The nanobody covers a helical surface where glutamates lie among hydrophobic side chains, together with a neighbouring glycine-rich loop. This surface belongs to the nucleoid-associated protein EG19_04065 from Thermoanaerobaculum.

Target sequence: MKIQELLRQAQKAQESLQQQLSQLEVEGRAGGGLVVVRLNGLKELKGVSFEPSALTEADAELLAEMVKVAWEEAAREADAKAKGLLASMGLPGGLF

Starting nanobody: EVQLVESGGGLVQAGGSLRLSCVASGITISKALLAWYRQPPGNERDWVATIYRPSTNYADSVKGRFTVSRDNAKNTLYLQMNSLEPEDTATYYCWDIKNRIWGQGTLVTVSS

Computed backbone of the complex, before any changes:
């Protein structure tokens, strides 16, 4: 197989991976669900949700910390799904 | 300096009850978001319950059996655990989300 064909196949695989990751959704939670962060598989932010009680009781600093905690959990889930997707596609541990 | 100290763990038979305590210093517990987590042997920490102001929330696996509460005068968080099952065996931790501070944990063993 010529080097140009290998590069073309690798580029198609990377584009397919990015497309599939962009369609995956994950979420992370803080405070048992007081804050929920949603990401896609590329860790792009898709949304942030708050329980009404979190908005009426928390100060801004606590709300911000909860968003960070929820984002961290969602990011771990995104990494786990990306790893599983790479394995199912037969791709070597690669970069995305 | 924020410190959390759990106590009240021990050995209990299935179906039994136990109350855990978490004494806080360096924070005002009535204004804090506090949570109970548990770490079963050989596993990761799992969320159990959260209390913030009047709001409480529970993991599905403990809902109806566990109750989180606090005593503001003693600056102490409680976890009342009823109808204990062997699957509740774990080290229980309290956690202050704002400061990212954990207690040292208290071991609960539920025998069948």
């Amino acid at each position: 197989m010529k080097i140009q064909e290998l590069l073309r196949q690798a580029q198609k695989a990377q584009e397919s991976l990015q497309q599939q990751l962009s369609q995956l959704e994950v979420e992370g939670r803080a405070g048992g669900g007081l804050v929920v962060v949603r990401l896609n598989g590329l860790k792009e932010l898709k949304g942030v949700s708050f329980e009404p009680s979190a908005l009426t009781e928390a100060d801004a600093e606590l709300l911000a910390e909860m968003v960070k905690v929820a984002w961290e959990e969602a990011a771990r889930e995104a990494d786990a799904k990306a790893k599983g997707l790479l394995a199912s596609m037969g791709l070597p541990g690669g970069l995305f | 300096e924020v410190q959390l100290v759990e106590s009240g763990g021990g050995l209990v038979q299935a179906g039994g009850s136990l109350r855990l305590s978490c004494v806080a210093s360096g924070i005002t517990i009535s204004k804090a978001l506090l949570a109970w987590y548990r770490q079963p042997p050989g596993n990761e920490r799992d969320w159990v319950a959260t209390i913030y102001r009047p709001s409480t929330n529970y993991a599905d696996s403990v809902k109806g059996r566990f109750t989180v509460s606090r005593d503001n005068a003693k600056n102490t968080l409680y976890l009342q655990m009823n109808s204990l099952e062997p699957e509740d065996t774990a080290t229980y931790y309290c956690w202050d989300i704002k400061n990212r501070i954990w207690g040292q944990g208290t071991l609960v063993t539920v025998s069948s």

All structures and binding effects here are computed with a model, not measured. Numbering runs sequentially along each chain, without an antibody scheme. Every swap is in the nanobody, and each variant is built on and compared with the working design, the best so far.

## Variant 1: R53H, I97W, R100Y

Problem: In CDR2, Arg53 forms a salt bridge with target Glu57. In CDR3, Ile97 touches target Met66 and Val69, while Arg100 pairs with target Glu65 and Glu72. Can three aromatic residues replace them?

Solution: The predicted effect is strongly negative, and the model cannot place the nanobody reliably. Removing two positive charges opposite an acidic surface is a plausible cause, as is tryptophan's bulk.

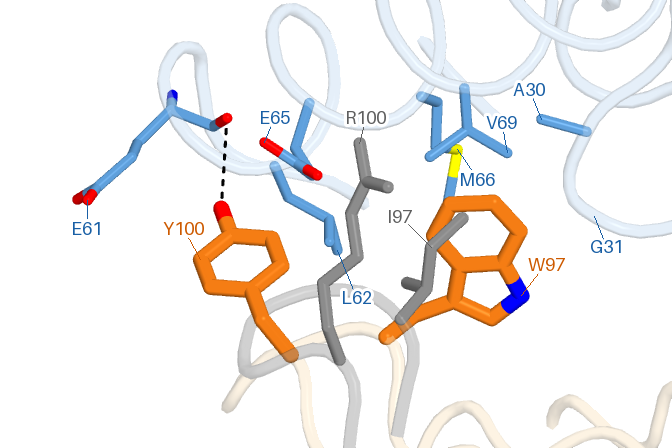
I97W and R100Y near target Glu65, Met66 and Val69, with old side chains gray, new ones orange and target residues blue. Throughout, dashed lines are the polar contacts of just the one model drawn; only those that persist from model to model count as bonds in the text.

## Variant 2: Y52G, I97A

Problem: Tyr52 hydrogen-bonds to the backbone of target Glu57 and Ala58 and touches target Leu62. Ile97 covers target Met66 and Val69. What happens when both shrink?

Solution: This variant ranks far lower, with no dependable binding mode. Glycine and alanine probably leave too little side chain to cover these hydrophobic spots.

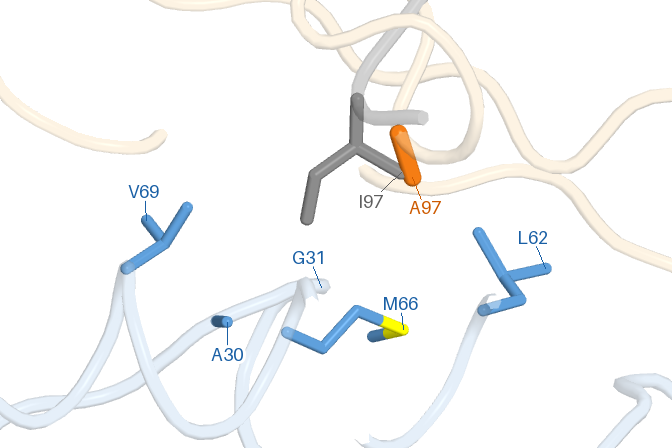
I97A beside target Met66 and Val69.

## Variant 3: Y52A, R53T, I97L

Problem: Tyr52 and Arg53 both hold target Glu57, and Ile97 meets target Met66 and Val69. How do two shorter CDR2 residues fare alongside a leucine in CDR3?

Solution: The variant is much less likely to bind, by the model, and its position is uncertain. Trimming both neighbours may loosen the hold on Glu57, though no swap can be blamed individually.

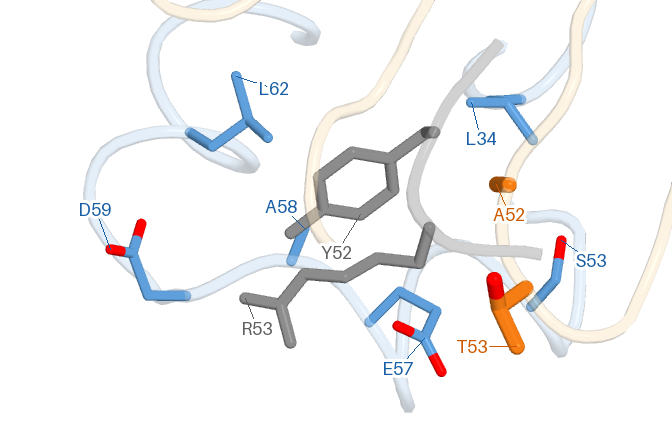
Y52A and R53T near target Glu57, Ala58 and Leu62.

## Variant 4: T50L, Y52N

Problem: Thr50 hydrogen-bonds to the backbone of target Gly31, and Tyr52 lies against target Glu57, Ala58 and Leu62. What if the first turns hydrophobic and the second small and polar?

Solution: The modelled interaction gets much weaker, and no clear pose emerges. Leucine may crowd the glycine loop, while asparagine offers Leu62 little nonpolar surface.

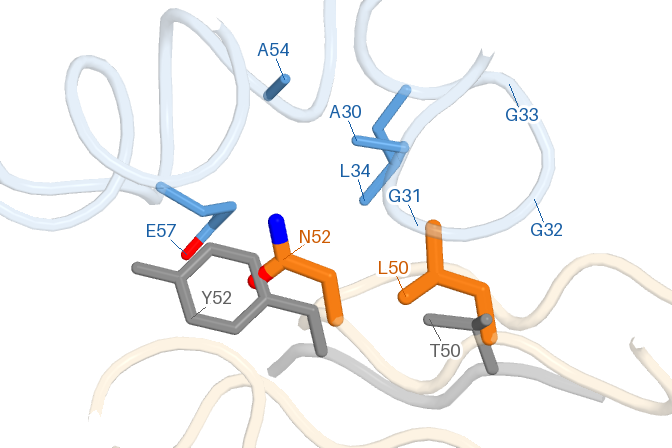
Y52N and T50L, laid onto the earlier design's pose, near target Gly31, Leu34 and Glu57.

## Variant 5: I97N, K98R, R100V

Problem: Ile97 touches target Met66 and Val69, Lys98 pairs with target Glu61, and Arg100 with target Glu65 and Glu72. How does CDR3 respond to changing all three?

Solution: The combination is predicted to weaken binding greatly, leaving the arrangement unresolved. Arginine preserves the charge at 98, so likelier causes are a polar group facing Met66 and the charge lost at 100.

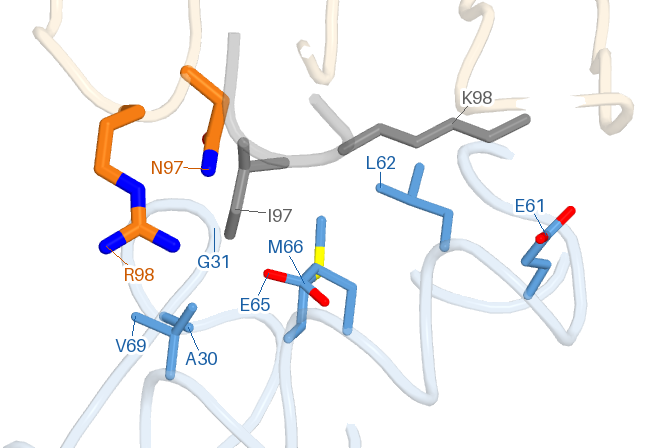
I97N and K98R near target Glu61, Met66 and Val69.

## Variant 6: Y52L, N57D

Problem: Tyr52 bonds to the backbone of target Glu57 and Ala58, and the nanobody's Asn57 to that of target Gly32. Do leucine and aspartate suit these places?

Solution: The ranking falls sharply, and the model finds no convincing fit. Leucine has no hydroxyl for hydrogen bonding, and aspartate brings negative charge toward an acidic target. Either could matter.

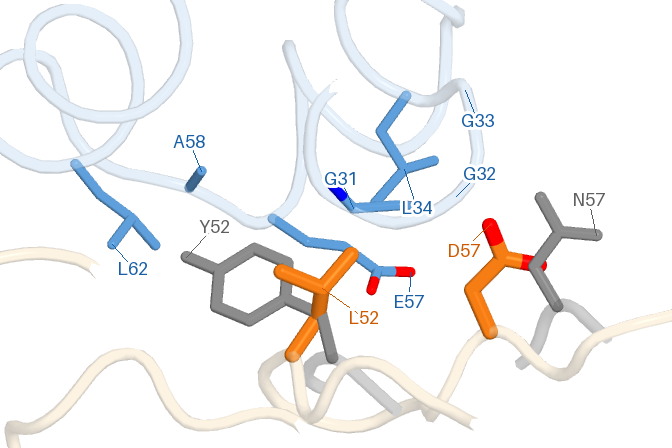
Y52L and N57D near target Gly32, Glu57 and Leu62.

## Variant 7: T50Q, P54E

Problem: Thr50 sits against target Gly31, and Pro54 against target Glu57. What do longer, polar side chains do here?

Solution: Their predicted effect is heavily negative, with no trustworthy pose. The new glutamate may repel Glu57, and glutamine may be too long for the space beside Gly31.

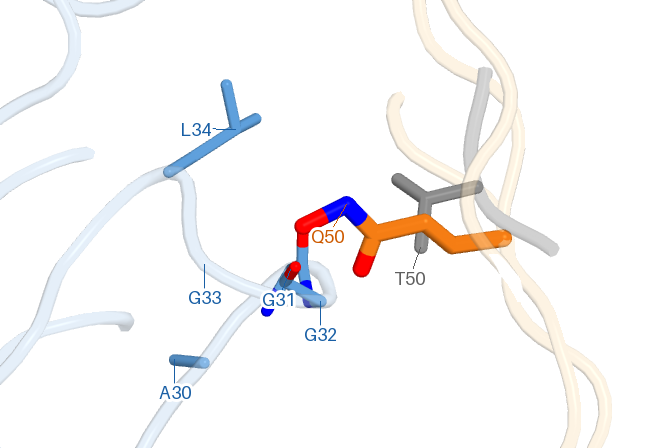
T50Q beside target Gly31 and Gly32.

## Variant 8: Y52L, I97L

Problem: Tyr52 contacts target Glu57, Ala58 and Leu62, and Ile97 contacts target Met66 and Val69. What does leucine at both positions do?

Solution: The pair is predicted to strengthen binding, and this becomes the working design. Leu97 keeps the old contacts and also reaches target Glu65, perhaps because branching farther from the backbone suits the helix surface. Leu52 touches only Glu57, giving up tyrosine's hydrogen bonds, while the nanobody's Arg53 and Ser55 gain backbone hydrogen bonds to that glutamate.

Each leucine has already appeared in a much lower-ranked variant, so accompanying swaps matter.

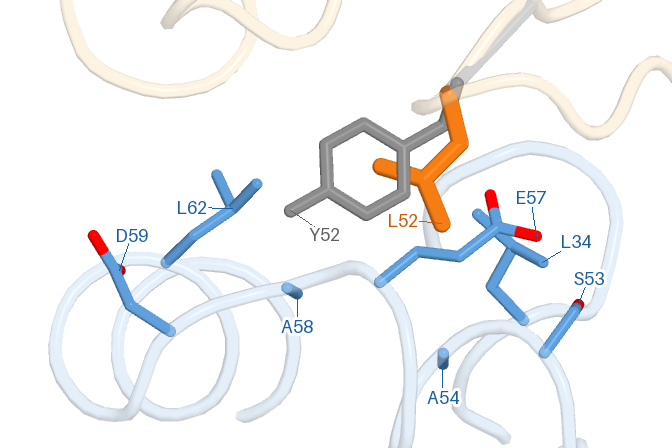
Y52L near target Glu57, Ala58 and Leu62.

## Variant 9: L52Q, R100K

Problem: Leu52 rests on target Glu57, and Arg100 bridges target Glu65 and Glu72. Can glutamine and lysine stand in?

Solution: Binding is predicted to be far weaker, and the docking is uncertain. Glutamine makes position 52 polar, while lysine keeps the charge at 100 but may span two glutamates less readily than arginine's broad tip.

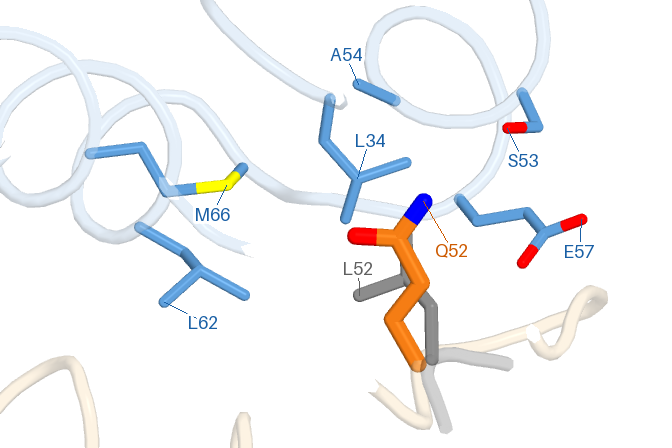
L52Q, laid onto the earlier design's pose, near target Glu57 and Leu62.

## Variant 10: R53H, S55Y, K98Y

Problem: Arg53 and Ser55 hydrogen-bond to target Glu57, and Lys98 forms a salt bridge with target Glu61. Is there room for rings at these positions?

Solution: The model rates this variant much less likely to bind and settles on no firm placement. Rigid rings may fit poorly, and two positive charges disappear together, so the cause stays open.

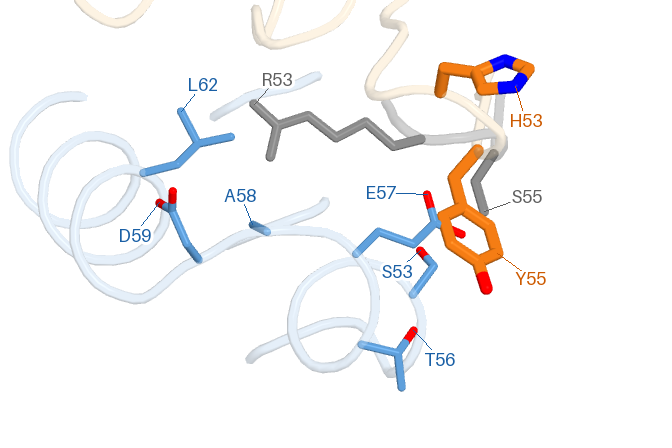
S55Y and R53H, laid onto the earlier design's pose, near target Ser53 and Glu57.

## Variant 11: L33A, R53K

Problem: Leu33 in CDR1 touches target Leu62 and Met66, and Arg53 bonds to target Glu57. What follows from shortening one and giving the other a different positive group?

Solution: The predicted effect is roughly neutral, and the working design stays. Ala33 keeps Leu62 but loses Met66, and Lys53 retains a backbone hydrogen bond to Glu57. The nanobody's Leu97 slips off target Glu65 and Val69, while its Lys98 gains target Leu62 and a salt bridge with target Asp59. Gains and losses may cancel.

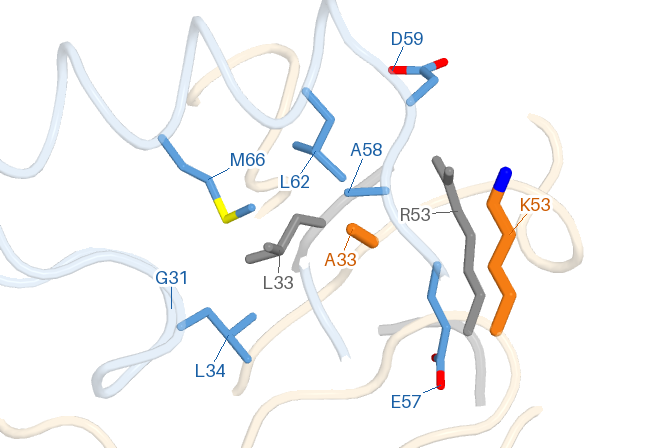
L33A and R53K near target Glu57, Leu62 and Met66.

## Variant 12: P54R, S55I

Problem: Pro54 leans on target Glu57, and Ser55 hydrogen-bonds to it. How do a positive charge and a hydrophobic side chain compare?

Solution: The modelled interaction gets stronger, and both swaps enter the working design. Arg54 forms a salt bridge with Glu57, and Ile55 nestles against target Leu34, Ser53 and Glu57. The nanobody's Leu52 now also reaches target Ala58 and Leu62. Charge pairing and wider nonpolar contact seem to outweigh the lost hydrogen bonds, including that from the nanobody's Thr50 to target Gly31.

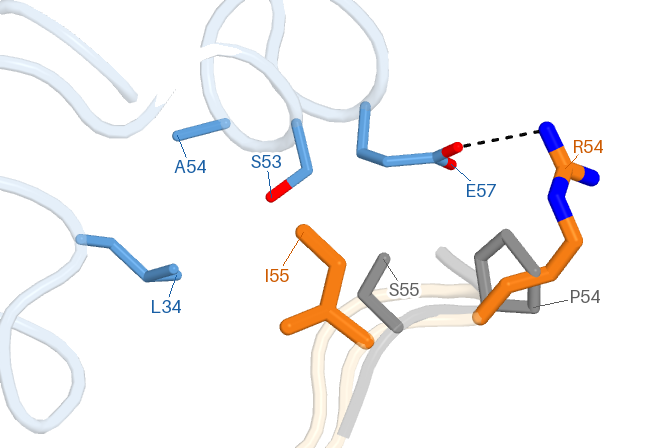
S55I and P54R near target Leu34, Ser53 and Glu57.

## Variant 13: I29V, R53G

Problem: Ile29 has no lasting contact with the target, whereas Arg53 touches target Glu57 and bonds to its backbone. Does trimming them matter?

Solution: The ranking hardly moves, and neither swap is kept. Val29 remains out of contact, Gly53 only grazes Glu57, and the nanobody's Leu52 loses target Ala58. With Arg54 supplying a salt bridge, the side chain at 53 appears dispensable.

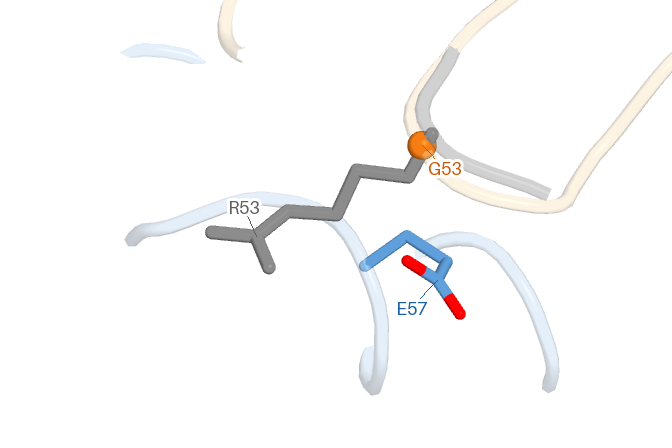
R53G beside target Glu57.

## Variant 14: R53G, T56L

Problem: Arg53 lies against target Glu57, while Thr56 makes no regular target contact. What if glycine at 53 comes with leucine at 56?

Solution: Predicted binding is essentially unchanged, so the working design stands. Gly53 again just brushes Glu57, and Leu56 finds no partner. The added hydrophobic surface probably goes unused.

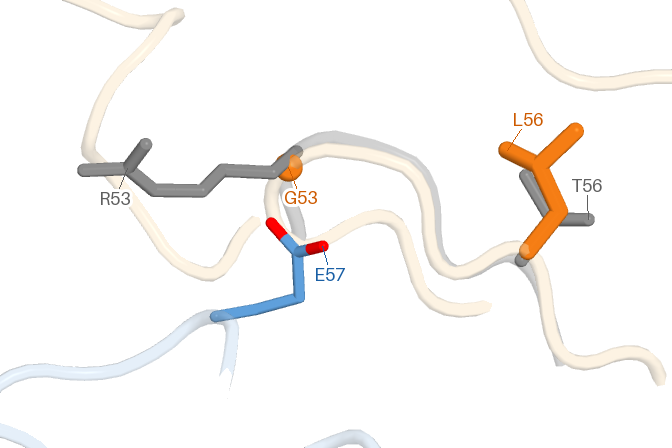
R53G and T56L, with target Glu57.

## Variant 15: I29V, T56L

Problem: Neither Ile29 nor Thr56 consistently touches the target. Can changing them act indirectly?

Solution: The variant ranks about level with the working design and is set aside. Both new residues stay off the target, and the contacts elsewhere hold, suggesting little effect on the shape of the loops.

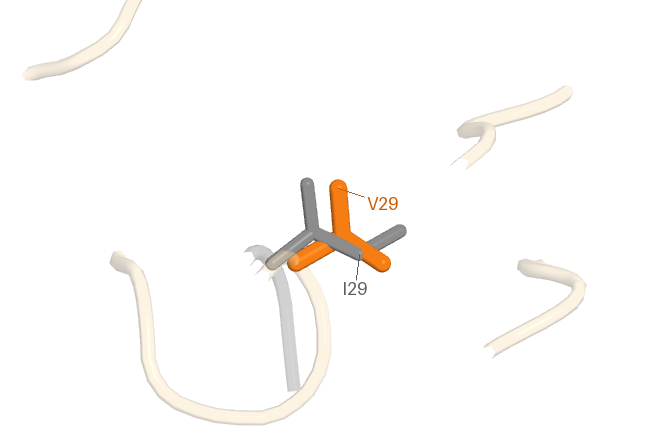
I29V, with no target residue close enough to be drawn.

## Variant 16: I55S, L97I

Problem: Ile55 touches target Leu34, Ser53 and Glu57, and Leu97 touches target Glu65, Met66 and Val69. What happens when both return to their starting identities?

Solution: The predicted effect is sharply negative, and the reversals are dropped. Ser55 regains its hydrogen bonds to Glu57 but leaves Leu34 and Ser53, while Ile97 no longer reaches Glu65. The nanobody's Leu52 shifts from target Ala58 and Leu62 toward Leu34. Restored hydrogen bonds apparently cannot repay the lost packing, though each swap's share is unknown.

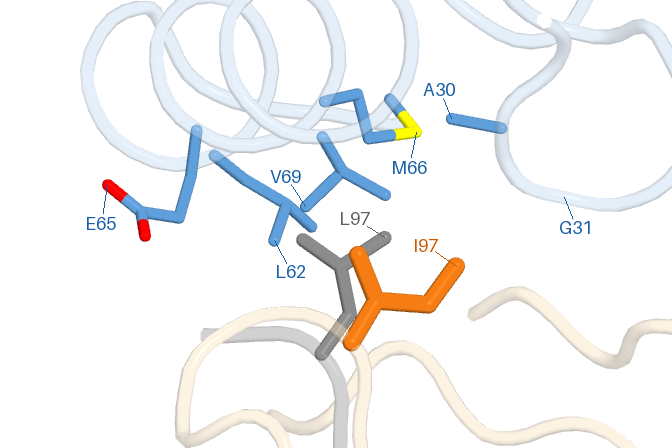
L97I near target Glu65, Met66 and Val69.

## Variant 17: T28D, I29V, K98M

Problem: Thr28 and Ile29 make no stable target contact, while Lys98 forms a salt bridge with target Glu61. What comes of changing the CDR1 pair and putting an uncharged chain at 98?

Solution: This variant is more likely to bind, by the model, and all three swaps are kept. Met98 gives up the salt bridge but lies across target Glu61, Leu62 and Glu65, probably suiting the leucine and the glutamates' nonpolar stems. The nanobody's Arg54 also gains close contact with target Glu57. Asp28 and Val29 remain off the target, making K98M the likeliest contributor, although it is never tested alone.

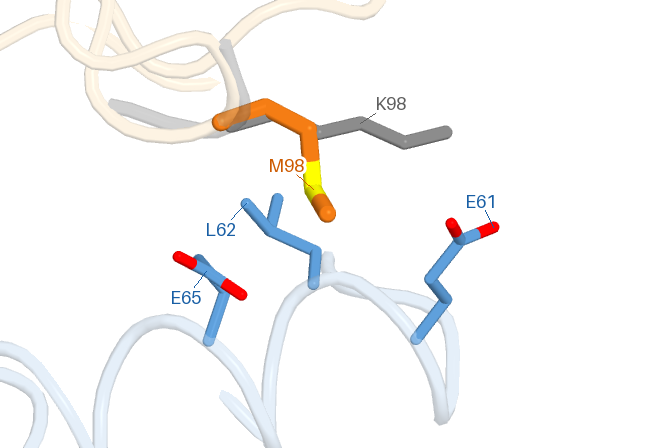
K98M beside target Glu61, Leu62 and Glu65.

## What the target wants

The best design overall is variant 17, carrying T28D, I29V, Y52L, P54R, S55I, I97L and K98M. It ranks far higher than the starting nanobody, and its predicted interface is confident.

Final nanobody: EVQLVESGGGLVQAGGSLRLSCVASGIDVSKALLAWYRQPPGNERDWVATILRRITNYADSVKGRFTVSRDNAKNTLYLQMNSLEPEDTATYYCWDLMNRIWGQGTLVTVSS

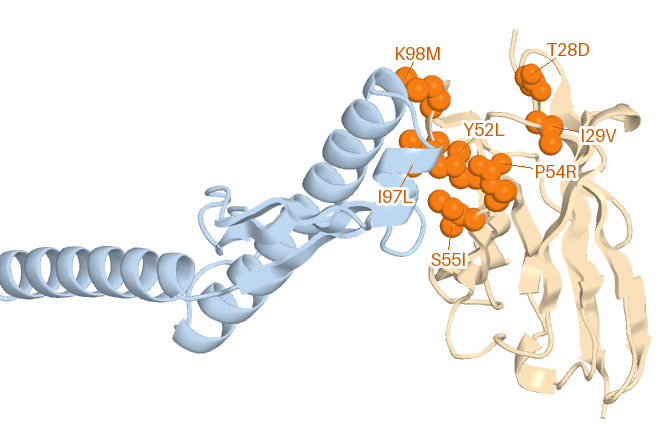
The whole final complex, with the target pale blue, the nanobody pale orange and side chains that differ from the start as orange spheres.

The predictions favor hydrophobic, nonaromatic side chains at nanobody positions 52, 55, 97 and 98. In CDR2, Leu52 covers target Ala58 and Leu62, and Ile55 reaches target Leu34. In CDR3, Leu97 and Met98 cover the target helix from Glu61 to Val69, supported by the nanobody's Leu33 and Trp95.

They also favor arginine where it meets glutamates: nanobody Arg54 opposite target Glu57, and Arg100 between target Glu65 and Glu72. The nanobody's Trp47, Thr50 and Asn57 lie along the target's glycine loop and are best left alone. Its positions 29 and 56 tolerate the swaps tried, as does 53 with lysine or, alongside Arg54, glycine.

Lower-ranked variants suggest avoiding tiny or polar residues at 52 and 97, negative charge at 54 or 57, larger residues at 50, and replacement of Arg100. Every variant changes several positions at once, so these remain inferences about individual residues.